# Mutations in a minibinder against a bacterial transcriptional repressor

The target was a bacterial transcriptional repressor.

Target sequence: MSTTKASSTEPSERVTELRDVLRAAGLRTTMPRMAVYTQLQGARGPVSHGEVAEALEPQGIDRATVYRILIDLCDAGLAQRTDSGDHLWRFELESKRDKHHDAGGHAHFTCTDCGTVECLPKAVLQLTKQPKVPRAVAQKRVEIQVKGVCDACAT

Starting binder, the first reference: MTIVEYIKSILDELGYDYYEDNGFLFIVSVPLPNGRKRNYFLLPSKNVDPDDEDWSDWLKYEVEVEEDGERRKYYVLIREDKPEPLQ

Folding the sequences together gives this model.
């Protein structure tokens, strides 16, 4: 039974696709680089270096190496750095950024306790046209940041 | 003095602005004469092989600090931040 595009890709097909993406960008397909890319793929939104490094610590990948790989991915055009307003750099794959545009825009939820950032679908927050708002708001040329305590920190 | 405290003390003495990600990454802003700034990545690590070819674009400084009465060696890895154009 073949999987639909909404289903997760089989692990062996995912590894092959990842190697192809990295190779096409001129990057070697090392295990640490594939691990970092996979972390960005699975994230719900932009993630900090510390979040990626913590996730990969059980695999023995050095934290400095994680940051080098994140920079390399950005230099290669595979990822983008953002500042979510807390002076902490976060990283997101360009391919996921395109999906977020299709799925509902640019709203992000940031946990005030742990700093986790999650992309929110457009259906959760909508901007309406109003005559007394800045043009950037009316034209939806804005980033929306929502701050609160995430479910994990609220327990 | 931890490696993080050591790095901060030097950056403060030089008067450079910086941002820190949990002591594992520093982004250091160095002012230029034309009013622009040049940013650098600065990473302390003791587990990185400095001769690894993947680090060839990074400046590598060996630093020794005294932490809790013990001398510990770190590499401080430095590279210029070359931001990508954004649209």
């Amino acid at each position: 039974m073949s999987t639909t595009k909404a289903s997760s890709t089989e692990p062996s097909e995912r590894v092959t696709e990842l190697r192809d993406v990295l190779r096409a960008a001129g990057l070697r397909t090392t295990m640490p680089r594939m691990a970092v890319y996979t972390q960005l793929q699975g994230a719900r939104g932009p993630v900090s270096h510390g979040e990626v490094a913590e996730a990969l610590e059980p695999q023995g990948i050095d934290r400095a190496t994680v940051y080098r790989i994140l920079i390399d991915l950005c230099d290669a055009g595979l990822a983008q750095r953002t500042d979510s307003g807390d002076h902490l750099w976060r990283f997101e794959l360009e391919s996921k950024r395109d999906k977020h545009h299709d799925a509902g825009g640019h709203a992000h939820f940031t946990c005030t306790d742990c700093g986790t950032v999650e992309c929110l679908p457009k259906a959760v927050l909508q901007l309406t046209k109003q005559p007394k708002v800045p043009r950037a708001v009316a034209q939806k040329r804005v980033e929306i940041q929502v701050k609160g305590v995430c479910d994990a920190c609220a327990t | 003095m931890t490696i993080v405290e050591y790095i901060k003390s030097i950056l403060d003495e030089l008067g450079y602005d910086y941002y820190e990600d949990n002591g594992f990454l520093f982004i250091v802003s160095v002012p230029l004469p034309n009013g622009r700034k040049r940013n650098y990545f600065l990473l302390p690590s003791k587990n990185v092989d400095p001769d690894d070819e993947d680090w060839s674009d990074w400046l590598k400084y060996e630093v020794e600090v005294e932490e809790d009465g013990e001398r510990r060696k770190y590499y401080v890895l430095i590279r210029e931040d070359k931001p990508e154009p954004l649209q």

Every structure and effect on binding described here was computed, and none was measured.

## Around target D62 and R81

With S45Y in place, the binder was predicted to underperform the reference. Binder S45, on strand 4, had hydrogen-bonded to target D62. The tyrosine also made this bond and added packing against target D62 and A64, but binder F41 lost contact with target Y67, and binder W55 with target T65. The bulky ring may have unsettled neighbouring packing, at a cost that a new contact between binder Y19 and target L88 did not repay. Serine was kept.

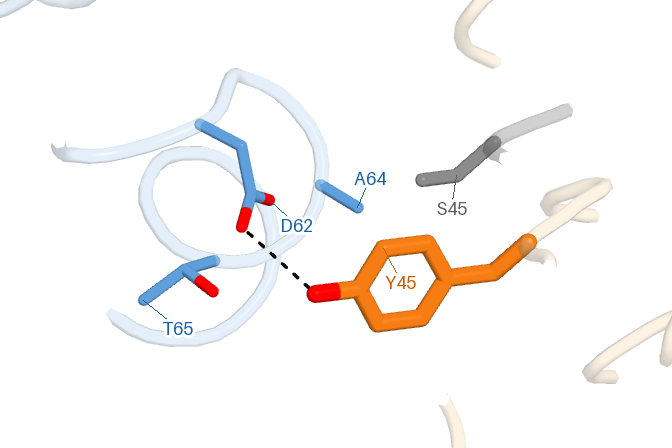
S45Y beside target D62, A64 and T65, with the old side chain in gray, the new one in orange and target residues in blue. Throughout, dashed lines are the polar contacts of just the one model drawn; the discussion ignores those that don't recur across predictions.

For the P83E mutant, the predicted affinity improved. Binder P83, in a loop, had made no lasting contact with the target. The glutamate lay against target R81 and formed a salt bridge with it, while binder N47 gained a hydrogen bond to target D62. Giving the arginine another acidic partner probably accounted for the gain. This mutant became the reference.

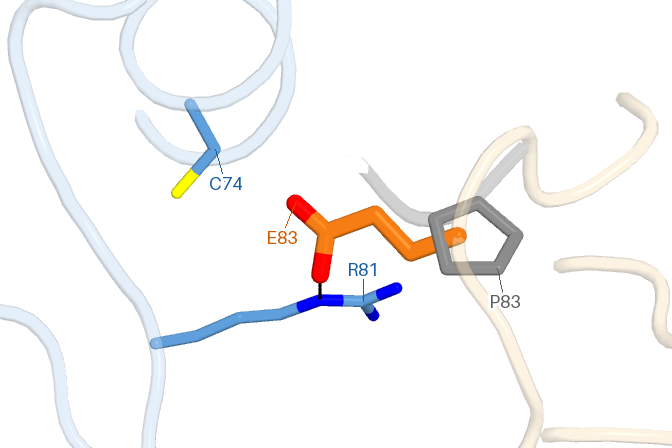
P83E with target C74 and R81.

The affinity call for F41E was a large predicted decline from the reference. Binder F41, on strand 4, had rested against target I71, R81 and W89. With glutamate there, the binder could not be placed reliably on the target. A charged group pays heavily for shedding water, so it was probably a poor substitute for a ring on this largely nonpolar patch. Phenylalanine stayed.

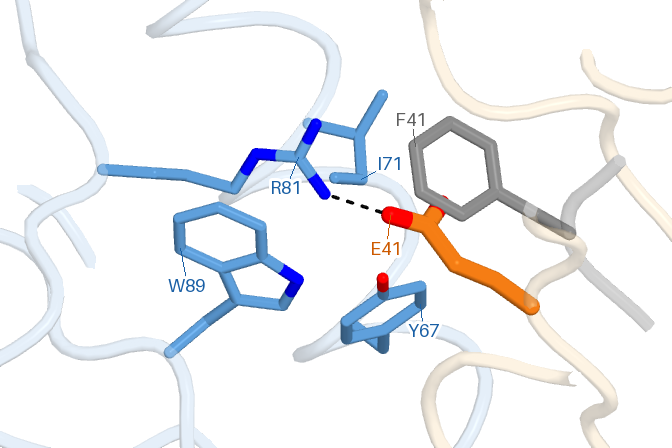
F41E with target Y67, I71, R81 and W89.

Carrying D81V, the binder was expected to fall far short of the reference. Binder D81, in a loop, had formed a salt bridge with target R81, and the mutant gave no dependable model of the complex. Valine cannot pair with a charge, and the nearby binder E83 apparently could not stand in for the lost aspartate. The mutation was dropped.

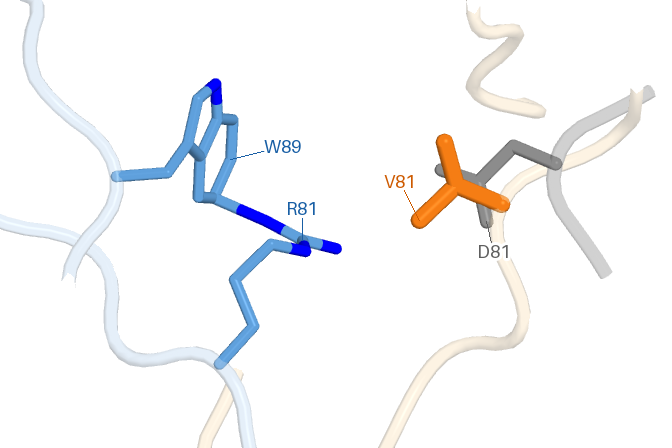
Binder mutation D81V with target R81 and W89.

## Around target H49 and L88

For the F24V mutant, the computed affinity rose. Binder F24, on strand 2, had leaned on target H49 and R63, whereas the smaller valine met target Y67. Binder N22 gained contact with target G50, binder F26 reached target W89, and binder Y19 formed a hydrogen bond to target H87. In exchange, binder L25 left target Y67 and binder N47 lost its bond to target D62. Removing the large ring may have let this part of the binder settle more snugly. F24V joined P83E in the reference.

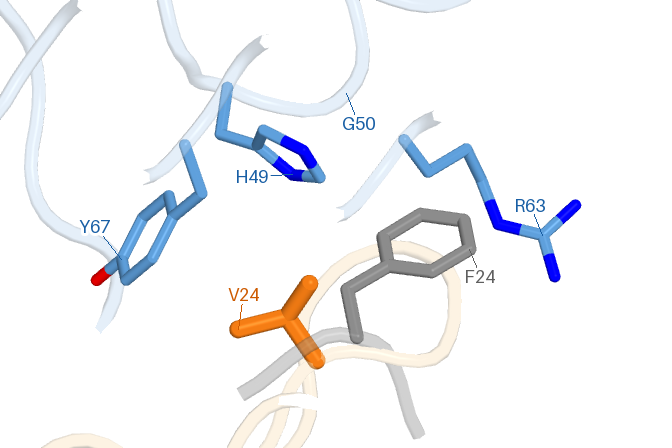
F24V with target H49, G50, R63 and Y67.

The prediction for D21Y was a steep drop in affinity from the reference. Binder D21, on strand 1, had sat against target L88, and with tyrosine no trustworthy binding arrangement emerged. The ring may have been too large for the site, or the aspartate's carboxylate may have been needed. The reference was unchanged.

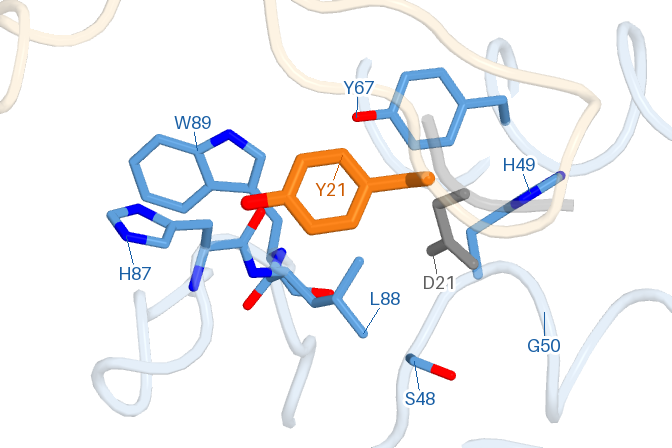
D21Y, overlaid on the reference pose, with target S48, H49, G50, Y67, H87, L88 and W89.

## Around target R28, R68 and D75

With D54R in place, the binder was predicted to bind far more weakly than the reference. Binder D54, in a loop, had formed salt bridges with target R28 and R68 and also lay along the latter. The mutant's position on the target was uncertain. Reversing the charge probably turned attraction to these arginines into repulsion, and the mutation was set aside.

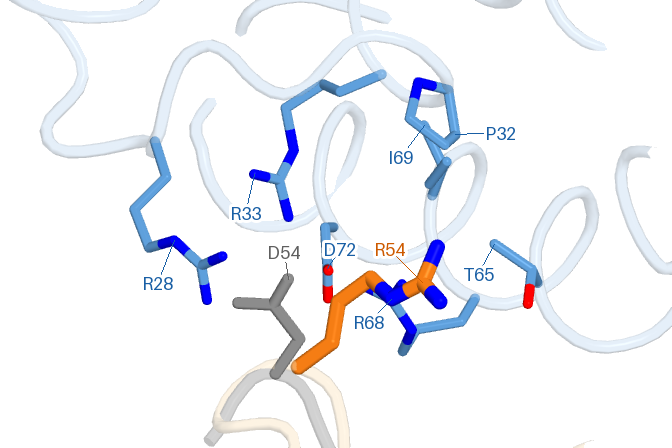
D54R, overlaid on the reference pose, with target residues including R28, R33, T65 and R68.

For the D54H mutant, the modelled affinity also fell sharply. No reliable complex was obtained, so the histidine's contacts could not be read. Histidine is mostly neutral, which suggested that avoiding a positive charge was not enough and that target R28 and R68 called for a negative one. Aspartate was retained.

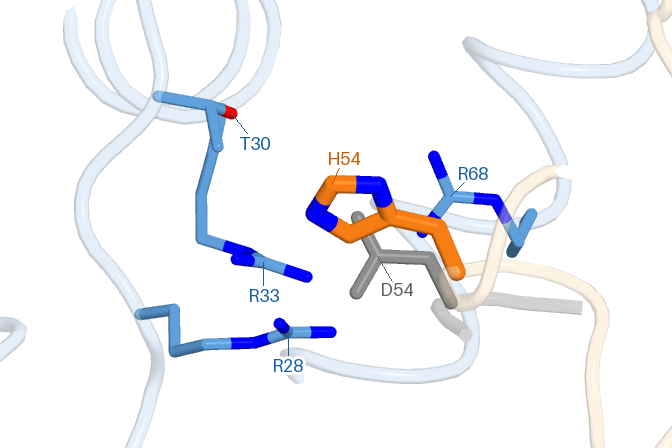
D54H with target R28, T30, R33 and R68.

The computed verdict on R79P was a large loss of affinity against the reference. Binder R79, on strand 6, had made a salt bridge with D75 on a target helix. The proline mutant had no well-defined placement. Proline removes both the charge and a backbone amide hydrogen, and it fits strands poorly, so either the lost bridge or a distorted strand could have been responsible. Arginine stayed.

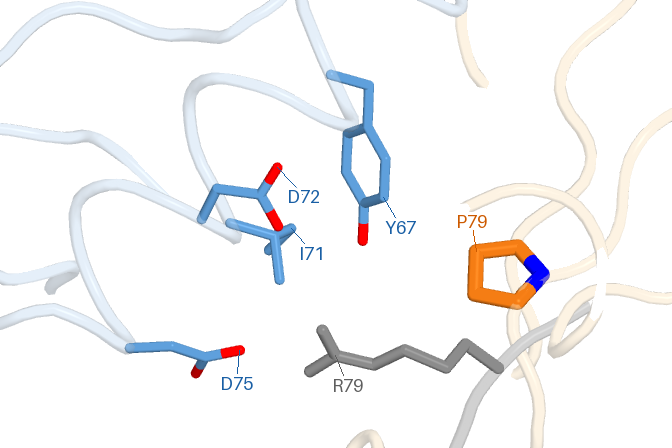
R79P with target Y67, I71, D72 and D75.

## The target loop at H87

With Y19E, the binder was expected to bind less well than the reference. Binder Y19, on strand 1, had both packed against target H87 and hydrogen-bonded to it. The glutamate held no consistent contact with the target, probably because it lacked the ring's reach and flat surface. Tyrosine was kept.

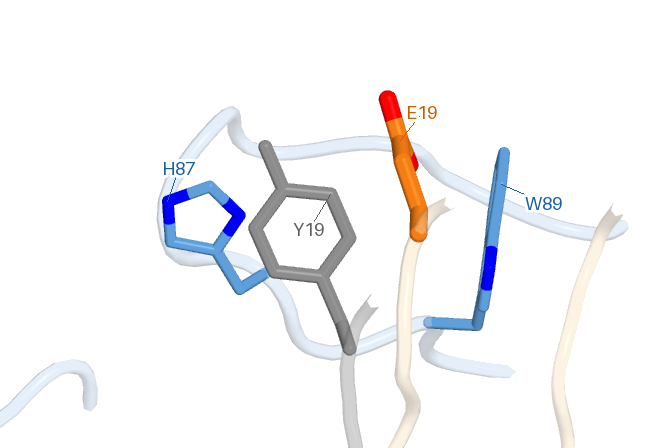
Y19E with target H87 and W89.

## The target helix at A64, T65 and R68

For the W55Y mutant, the predicted affinity declined steeply. Binder W55, in a loop, had covered target A64, T65 and R68. The tyrosine mutant could not be positioned with any certainty. Its smaller ring may have been unable to span the stretch of helix that the indole had covered. It was not carried forward.

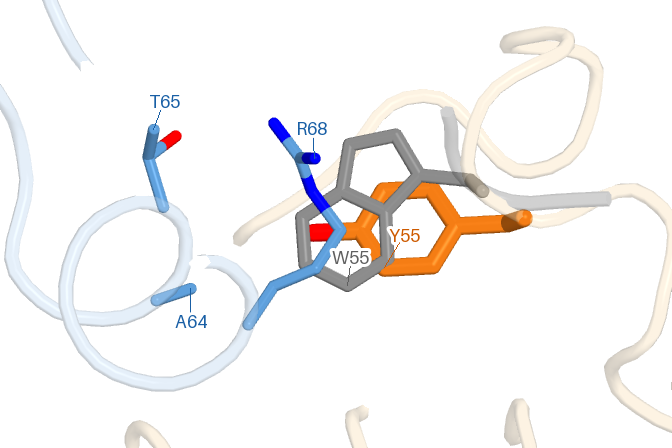
W55Y with target A64, T65 and R68.

The affinity call for W55F was likewise a large predicted decline. The phenylalanine still touched target R68 but, unlike tryptophan, missed A64 and T65. Binder L43 also lost target A64 and binder Y19 lost its hydrogen bond to target H87, although binder D21 picked up contact with target Y67. Since the smaller ring fared badly with or without a hydroxyl, the breadth of the indole seemed to be what mattered. Tryptophan remained.

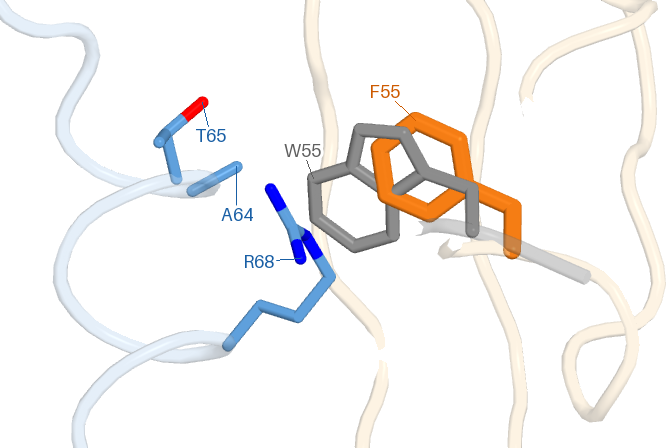
W55F with target A64, T65 and R68.

## The patches at target H49 and R68

With D21Q in place, the binder was predicted to trail the reference by a wide margin. Binder D21 had been in contact with target L88, and the glutamine mutant yielded no credible bound structure. Glutamine is polar and much slimmer than tyrosine, so ring bulk alone could not explain both results at this position. The site probably favored aspartate's short length, its charge, or both. The mutation was discarded.

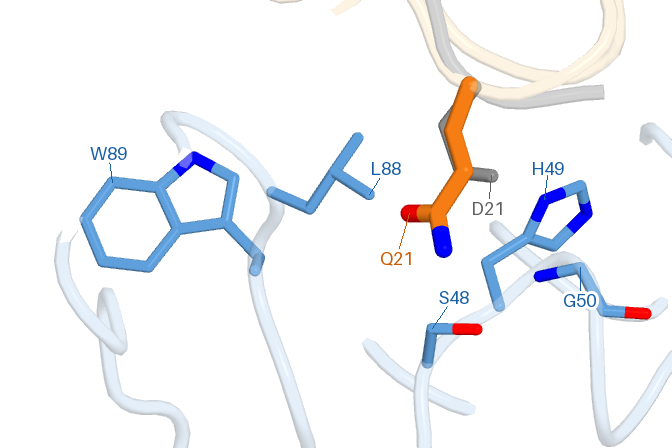
D21Q, overlaid on the reference pose, with target S48, H49, G50, L88 and W89.

For the D54F mutant, the computed affinity dropped far below that of the reference. The salt bridges to target R28 and R68 were gone, and the binder shifted on the target. The phenylalanine lay against target R33, T65 and R68, with its backbone hydrogen-bonded to R68. Binder V24 moved from target Y67 to R63, and binder F26 lost target W89. The added packing apparently could not replace the negative charge, in keeping with the arginine and histidine mutants. Aspartate again stayed.

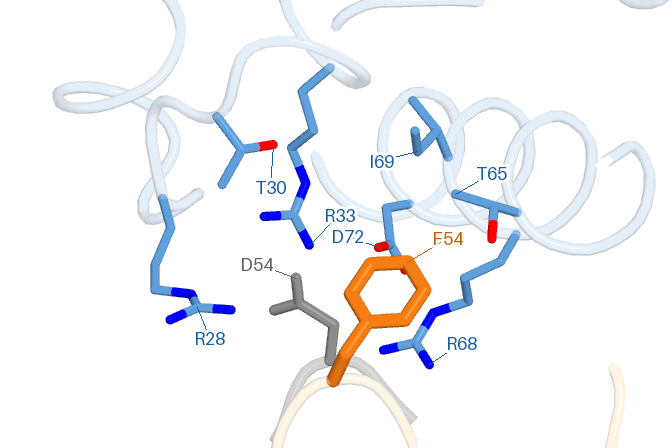
D54F with target residues including R28, R33, T65 and R68.

The prediction for N22G was an improvement in affinity over the reference. Binder N22, in a loop, had touched target G50 and R63 and hydrogen-bonded to R63 through its own backbone. Glycine gave up the packing but kept that bond. Next to it, binder D21 gained hydrogen bonds to the backbone of target H49 and G50, while binder Y19 lost its hydrogen bond to target H87. Glycine's small size and backbone freedom may have let the aspartate approach the target helix more closely. This mutant became the reference.

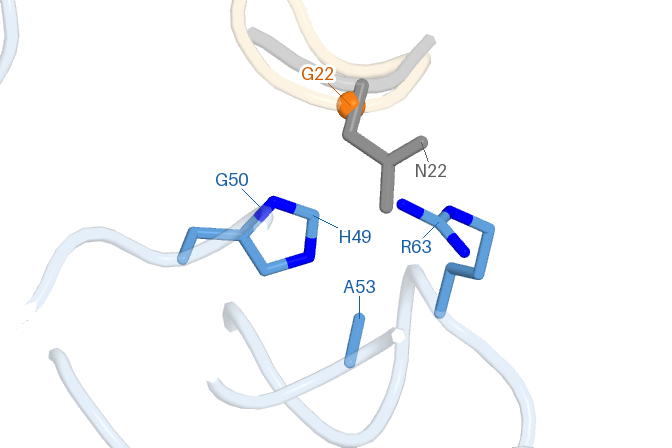
N22G with target H49, G50, A53 and R63.

## The whole interface

The best design carried P83E, F24V and N22G. It was predicted to bind far better than the starting binder, and its interface was modelled with confidence.

Final binder sequence: MTIVEYIKSILDELGYDYYEDGGVLFIVSVPLPNGRKRNYFLLPSKNVDPDDEDWSDWLKYEVEVEEDGERRKYYVLIREDKEEPLQ

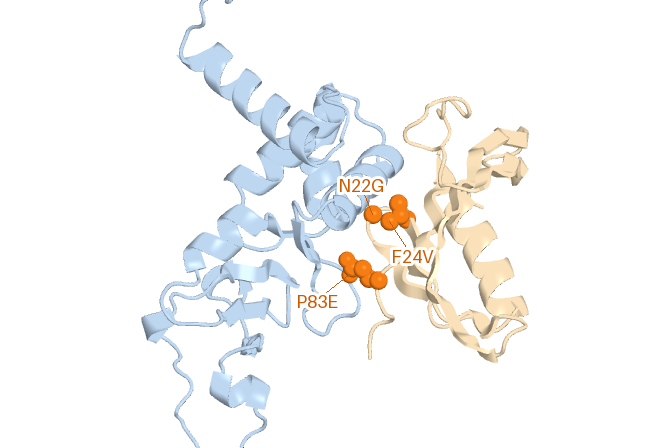
The final complex, with the target in pale blue, the binder in pale orange and the side chains that differ from the start as orange spheres.

The predictions favored a binder that complemented the target's charges. That meant aspartate at binder position 54 for target R28 and R68, acidic residues at binder positions 81 and 83 for target R81, and arginine at binder position 79 for target D75, although only proline was compared there.

They also favored aromatic packing, with binder F41 against target Y67 and I71, the full indole of binder W55 across target A64, T65 and R68, and binder Y19 on target H87. Near target H49 and G50, small residues did best: aspartate at binder position 21 to bond with the target backbone, glycine at 22 and valine at 24.

The changes to avoid, by these predictions, were removing the binder's acids at 21, 54 or 81, replacing its rings at 19 or 41 with glutamate, shrinking its tryptophan at 55, putting proline in its strand at 79, and enlarging its serine at 45 to tyrosine.